# Reshaping a nanobody against ClpS

The binder covers a mostly helical surface of ClpS, the ATP-dependent Clp protease adapter protein from Nitrobacter. Nonpolar side chains fill the middle of this patch, and charged ones line its edges.

Target sequence: MSDIAVKPRTKAENKIERPRLYKVILHNDDFTPREFVVAVLMAEFNMTDGQAHKVMITADRLGSCVVGVFARDIAETKATRATDAGRSMGFPLLFTTEPEE

Starting nanobody (VHH): QVQLQESGGGLVQAGGSLRLSCAGSGRTSDIKFMAWFRQAPGKEREFVSSIQLSSGRQVYRDSVKGRFTIARDNAANAVYLQMNSLKPEDTAVYYCAALGIGGALVYWGQGTQVTVSS

Predicted structure:
């Protein structure tokens, strides 16, 4: 359509404008106490006790586990806050972010 | 934000008992986890005990299991550490810590001295 500057966007074009989402990923380590990891997952990522334990076990088994998907700045803030909580107690707890495609 | 106030420290003879308390104030609804740490002179701070507030699950350092008990008082929004059969090696400054997840920060109290004489 020649009136692109004003033209109503198609549904596909509107979907393209949605913010890109980012995974937050918990990485396994051998030094952070399990109950601290569970507490961080429950408090920062709103998991139930059962969900947090499953994530912790998955990370132990596979090396890492996705804990949530968020808009970029939210994902980065959550990963940083969770990592810093461990660091302040002397634990090497690590959360990172990466795009969800 | 959260403020933590420790109390209950002091001087006690070996074999004796003390009860430490940690009262939280402020935005305490954000707290999911509370713990006790201790630091003896010239040593690194070490974990003593913790409680996960939603489940009540407790964790203890091996050297204090069976002698120390952590518990919560939901009405007072507080956690305490009952310390029995105290030994001189338990002498340290004891710190209360909370995981205040709203800001992803660890909150610390100022510490309370526990001294166990032989």
């Amino acid at each position: 359509m020649s009136d692109i500057a004003v033209k109503p966007r198609t549904k596909a074009e509107n979907k393209i404008e949605r913010p890109r989402l980012y995974k937050v990923i918990l990485h396994n380590d051998d030094f952070t106490p399990r109950e601290f990891v569970v507490a961080v997952l429950m408090a920062e990522f709103n998991m139930t006790d059962g969900q947090a334990h499953k994530v912790m076990i998955t990370a132990d088994r596979l090396g890492s586990c996705v804990v949530g998907v968020f808009a970029r700045d939210i994902a980065e803030t959550k990963a940083t806050r969770a990592t810093d909580a461990g660091r302040s107690m002397g634990f090497p707890l690590l959360f990172t972010t990466e795009p969800e495609e | 934000q959260v403020q933590l106030q420790e109390s209950g420290g002091g001087l006690v003879q070996a074999g004796g008992s003390l009860r430490l308390s940690c009262a939280g104030s402020g935005r305490t609804s954000d707290i999911k986890f509370m713990a006790w740490f201790r630091q003896a002179p010239g040593k690194e701070r070490e974990f003593v005990s913790s409680i996960q507030l939603s489940s009540g699950r407790q964790v203890y350092r091996d050297s204090v299991k069976g002698r120390f008990t952590i518990a919560r008082d939901n009405a007072a929004n507080a956690v305490y550490l009952q310390m029995n059969s105290l030994k001189p090696e338990d002498t340290a400054v004891y710190y209360c810590a909370a995981l205040g997840i709203g800001g992803a920060l660890v909150y610390w109290g100022q510490g309370t001295q526990v001294t166990v004489s032989s």

All structures and outcomes here are computed by a structure prediction model, so real binding may differ. Residues are numbered sequentially along each chain, without an antibody numbering scheme. Each mutant is made from, and compared with, the current lead, meaning the best design so far.

## V59Y and V106T

Together, V59Y and V106T render the binder less potent in the prediction. In the current lead, Val59 in CDR2 rests against target Glu35, and Val106 in CDR3 against target Ala85 and Met89. The mutant cannot be placed reliably. Either tyrosine's bulk or threonine's hydroxyl in a nonpolar spot could be responsible, and both are dropped.

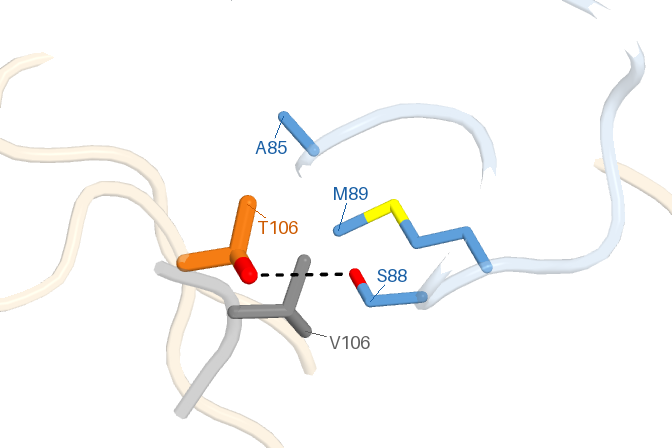
V106T beside target Ala85, Ser88 and Met89, with the old side chain gray, the new one orange and target residues blue. The close-ups each come from a single predicted structure, whose polar contacts are dashed; the text counts only contacts that most of the models share.

## L99I and G102T

The modeled complex suggests that L99I with G102T loosens binding. In CDR3, Leu99 lies against target Phe36, Ala39 and Val40, while Gly102 grazes target Arg81. Both replacements branch close to the backbone and might constrain the loop, but the mutant's position is too uncertain to tell. Neither is kept.

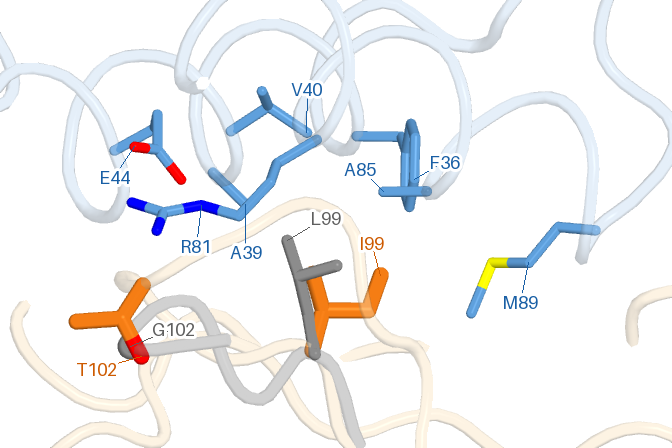
L99I and G102T laid onto the earlier pose, near target Phe36, Ala39, Val40 and Arg81.

## F33L and I101S

The mutant carrying F33L and I101S is predicted to be affinity-enhancing. Phe33 in CDR1 touches target Phe36 and Ala39, whereas leucine retains only Ala39. In CDR3, serine meets target Ala43 as isoleucine does. Elsewhere, binder framework residues Phe37 and Phe47 gain contact with target Phe91, and binder Arg57 hydrogen-bonds to target His53. Smaller side chains may let the nanobody settle better, though neither change can be credited alone. Both enter the current lead.

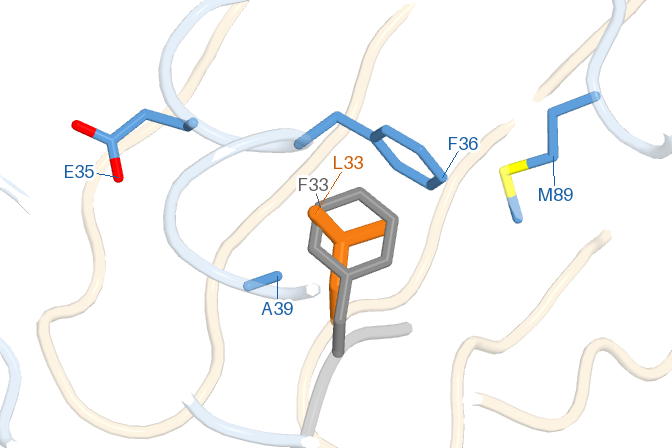
F33L near target Glu35, Phe36, Ala39 and Met89.

## A104N

With A104N, the predicted interaction benefits. In this background, neither alanine nor asparagine at this CDR3 position touches the target consistently, so the contacts do not explain the gain. Asn104 is carried forward.

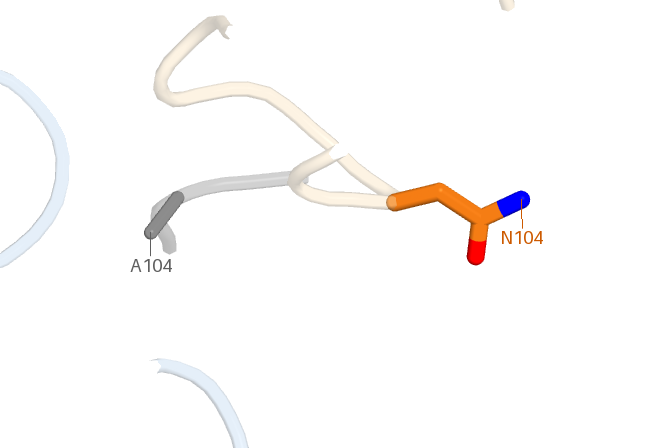
A104N, with the old binder laid onto the new pose and no target residue close enough to draw.

## Q52V and G100W

From what the model says, Q52V with G100W likely diminishes binding greatly. Gln52 in CDR2 hydrogen-bonds to target Glu35, including its backbone; valine loses these bonds and only brushes target Met42. In CDR3, Gly100 skims target Ala43, whereas tryptophan presses against Val40, Arg81 and Ala85. The binder shifts, and its Gly103 loses a backbone hydrogen bond to target Arg81. The large ring may gain its contacts by displacing the loop, although valine could share the blame. Both are discarded.

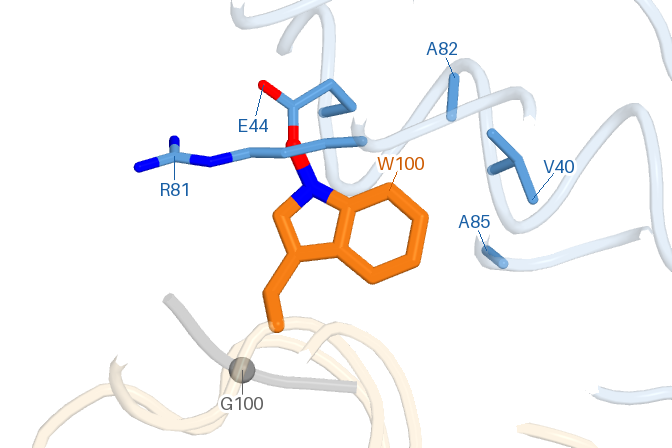
G100W near target Val40, Arg81 and Ala85, with the old binder laid onto the new pose.

## M34V

Put simply, M34V is expected to make this binder stick less tightly. Neither side chain at this CDR1 position keeps contact with the target, and a new hydrogen bond from binder Gln52 to target Asp49 does not explain a loss. Position 34 usually faces a nanobody's core, so valine may support the loop less well. Met34 stays.

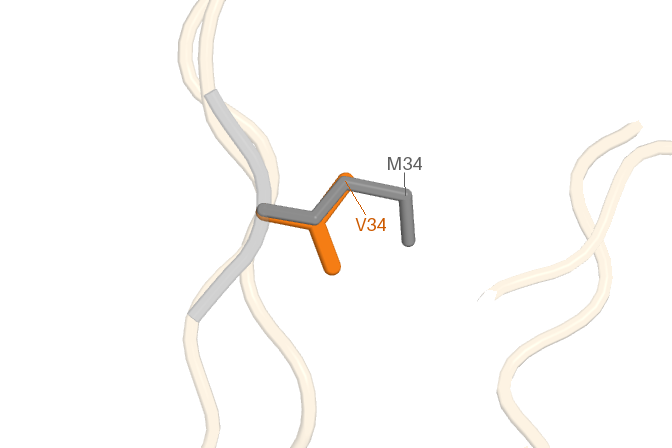
M34V, with no target residue near enough to draw.

## K32L

K32L renders the binder less potent at binding ClpS, as modeled. Lys32 in CDR1 touches target Ala43. Leucine keeps that contact and adds Met42, while binder Gln52 gains a hydrogen bond to target Asp49. These additions leave the loss unexplained, a reminder that more contact need not mean a better design. Lysine is retained.

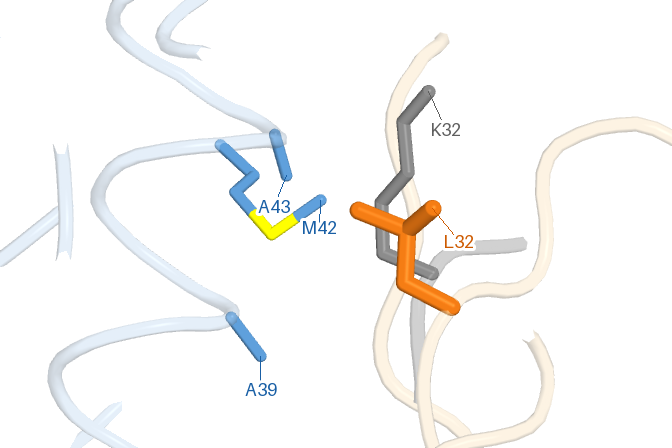
K32L beside target Ala39, Met42 and Ala43.

## G100E

The modeled complex suggests that G100E loosens binding sharply. Binder Gly100 only skims target Ala43, and with glutamate there the model finds no dependable placement. Taken with the tryptophan-containing mutant, this suggests that the loop needs glycine's small size or flexibility. Gly100 remains.

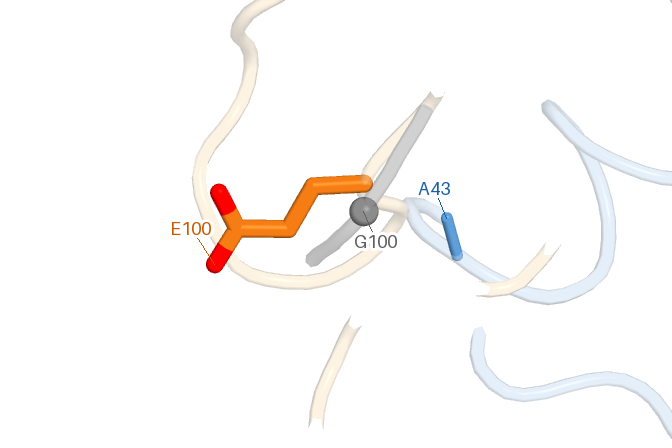
G100E laid onto the earlier pose, beside target Ala43.

## K32W

The K32W mutant is classed as strongly affinity-reducing in the prediction. Binder Lys32 leans on target Ala43, but the tryptophan version has no well-defined position on ClpS. A broad, rigid ring may fit poorly where a slender chain can bend. The current lead is unchanged.

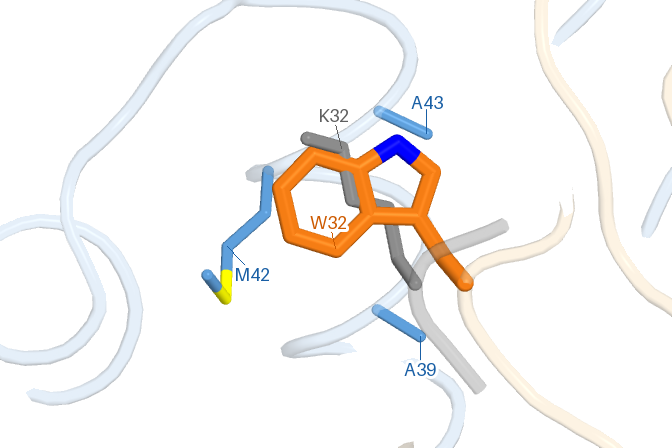
K32W near target Ala39, Met42 and Ala43.

## Q52L

The computed interaction between ClpS and the Q52L mutant benefits. Leucine gives up glutamine's hydrogen bonds to target Glu35, yet still lies against that residue and also reaches Val38 and Ala39. Nearby, binder Ser54 gains contact with target Asp49. Covering nonpolar helix surface seems worth more here than the lost bonds, and leucine has a reach that the earlier valine lacks. Leu52 joins the current lead.

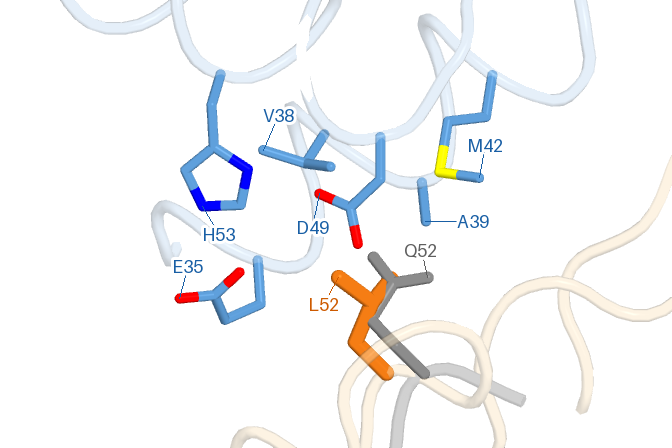
Q52L among target Glu35, Val38, Ala39, Met42 and Asp49.

## K32L alongside Leu52

From what the model says, K32L now likely has little or no effect on binding. Binder Lys32 here touches target Ala39, Met42 and Ala43, and leucine keeps Met42 and Ala43. Binder Leu105 gains contact with target Arg81, while binder Gly102 loses its backbone hydrogen bond to it. The same change can thus fare differently in different backgrounds. Lys32 stays.

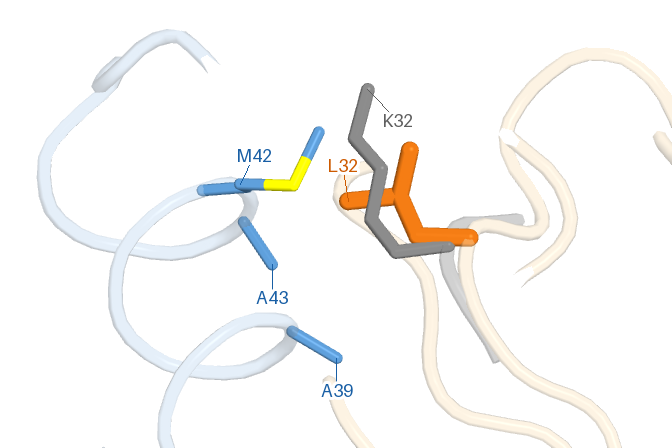
K32L in the Leu52 background, beside target Ala39, Met42 and Ala43.

## L105F

Put simply, L105F is predicted to make the binder hold on less tightly. Leu105 in CDR3 sits against target Ala43, Glu44 and Ala85. Phenylalanine keeps these and adds Val40, so no lost contact explains the result. The ring may fit awkwardly between the helices, and leucine is kept.

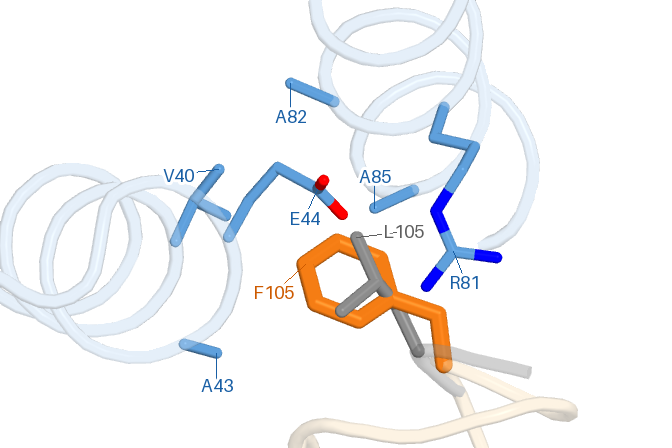
L105F among target Val40, Ala43, Glu44 and Ala85.

## L52W and S101G

L52W with S101G renders the binder far less potent in the model. Binder Leu52 fits against target Glu35, Val38 and Ala39, and binder Ser101 touches Ala43. The mutant cannot be positioned with any certainty. Tryptophan may overfill the leucine's space, or another glycine may slacken CDR3. Neither is adopted.

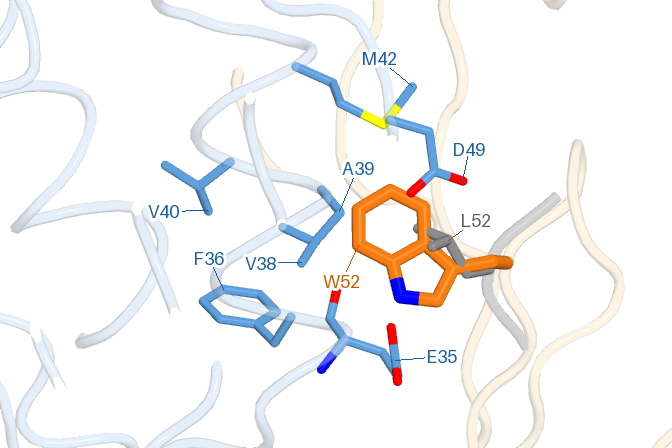
L52W laid onto the earlier pose, near target Glu35, Val38, Ala39 and Met42.

## S54N

The modeled complex suggests that S54N weakens binding. Ser54 in CDR2 touches and hydrogen-bonds to target Asp49, while asparagine loses both interactions and merely grazes Met42. An amide can also donate hydrogen bonds, but the short hydroxyl apparently meets this carboxylate at a better distance. Ser54 stays.

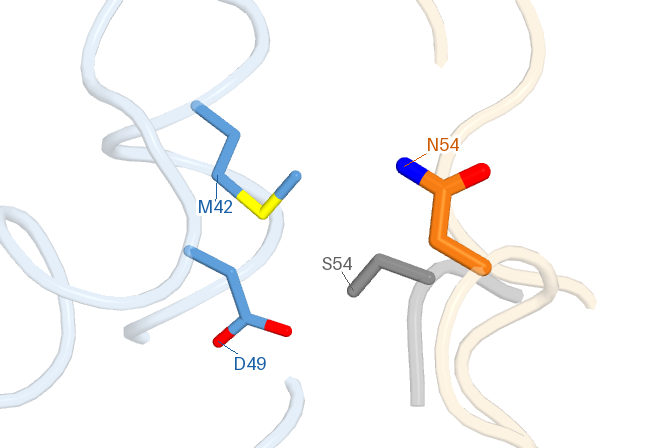
S54N near target Met42 and Asp49.

## V106P

Prediction places V106P in the strongly affinity-reducing class. Binder Val106 touches target Ala85 and Met89, but proline keeps only Met89. Although binder Leu52 gains target Met42, binder Lys32 loses Ala39 and Met42, and binder Ser54 loses its close fit with Asp49. Proline's constrained backbone may distort CDR3 and unsettle the other loops. Valine is retained.

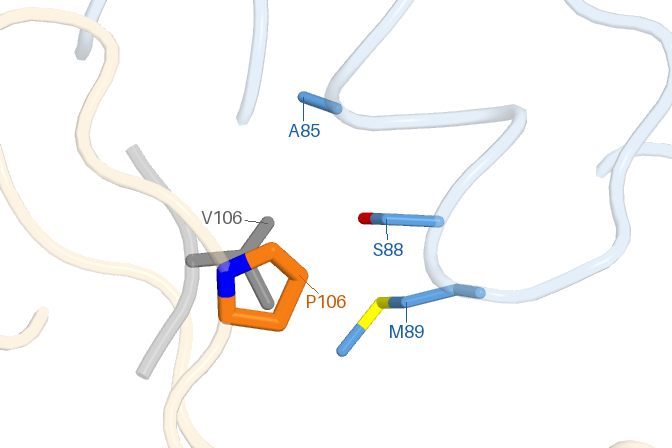
V106P beside target Ala85, Ser88 and Met89.

## N104A

With N104A, the predicted interaction benefits. Binder Asn104 has no lasting target contact, whereas alanine nestles against target Glu44 and hydrogen-bonds to it through the backbone. Binder Leu33, Ser54 and Leu105 gain target Phe36, Met42 and Arg81, respectively. In exchange, binder Ser101 leaves target Ala43, and binder Gly102 and Gly103 lose their backbone bonds to Arg81.

This reversal of A104N is kept. Only Q52L has entered the current lead in between, so the preference at 104 may depend on how the rest of the binder sits.

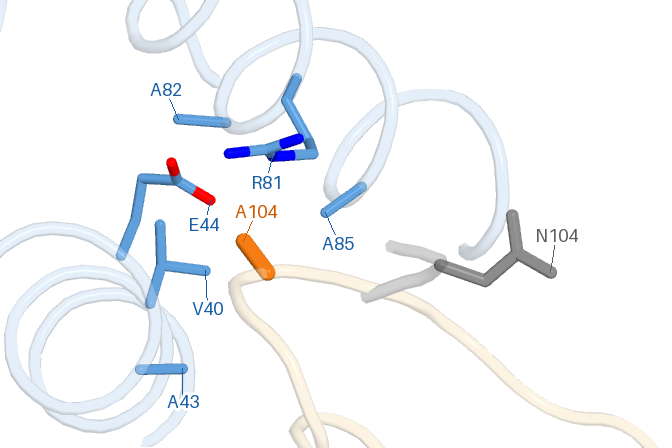
N104A near target Ala43, Glu44 and Arg81, with the old binder laid onto the new pose.

## The final design

The best design carries F33L, Q52L and I101S, with the original Ala104 restored. It is predicted to bind far better than the start, and its interface is modeled with confidence.

Final sequence: QVQLQESGGGLVQAGGSLRLSCAGSGRTSDIKLMAWFRQAPGKEREFVSSILLSSGRQVYRDSVKGRFTIARDNAANAVYLQMNSLKPEDTAVYYCAALGSGGALVYWGQGTQVTVSS

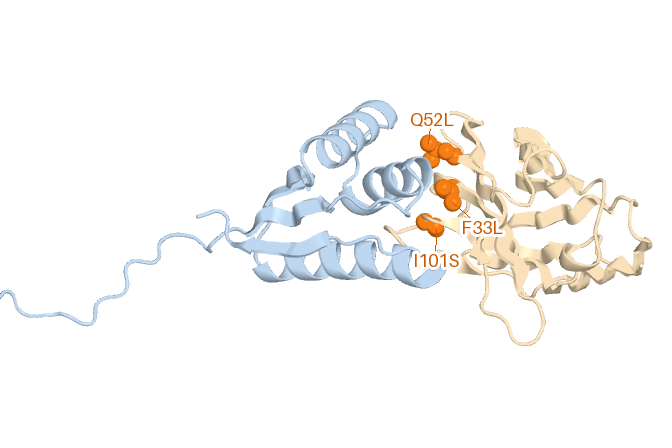
The final complex, with the target pale blue, the binder pale orange and side chains that differ from the start as orange spheres.

## What ClpS wants from a binder

The predictions favor medium-sized aliphatic side chains over the nonpolar center. Binder Leu33, Leu52 and Leu99 together cover target Phe36, Val38, Ala39 and Val40, with Lys32 lying along Met42 and Ala43. On the other helix, binder Leu105 meets target Arg81, and Val106 meets Ala85 and Met89. Aromatic framework residues extend the cover, with Phe37 and Trp108 on target Met89 and Phe47 on target Phe91.

At the edges, the predictions favor well-placed polar partners. Binder Arg57 forms a salt bridge with target Glu35, Ser54 hydrogen-bonds to target Asp49, and Arg45 and Trp108 bond to target Ser88. A small alanine at binder position 104 accompanies a backbone bond to target Glu44.

The predictions argue for keeping binder Met34 and Gly100, and against tryptophan at 32, asparagine at 54, phenylalanine at 105 and proline at 106. Tryptophan at 52 or 100 is also suspect, although each appears only with another change. Overall, they favor side chains sized to this surface over bulkier ones that simply touch more of it.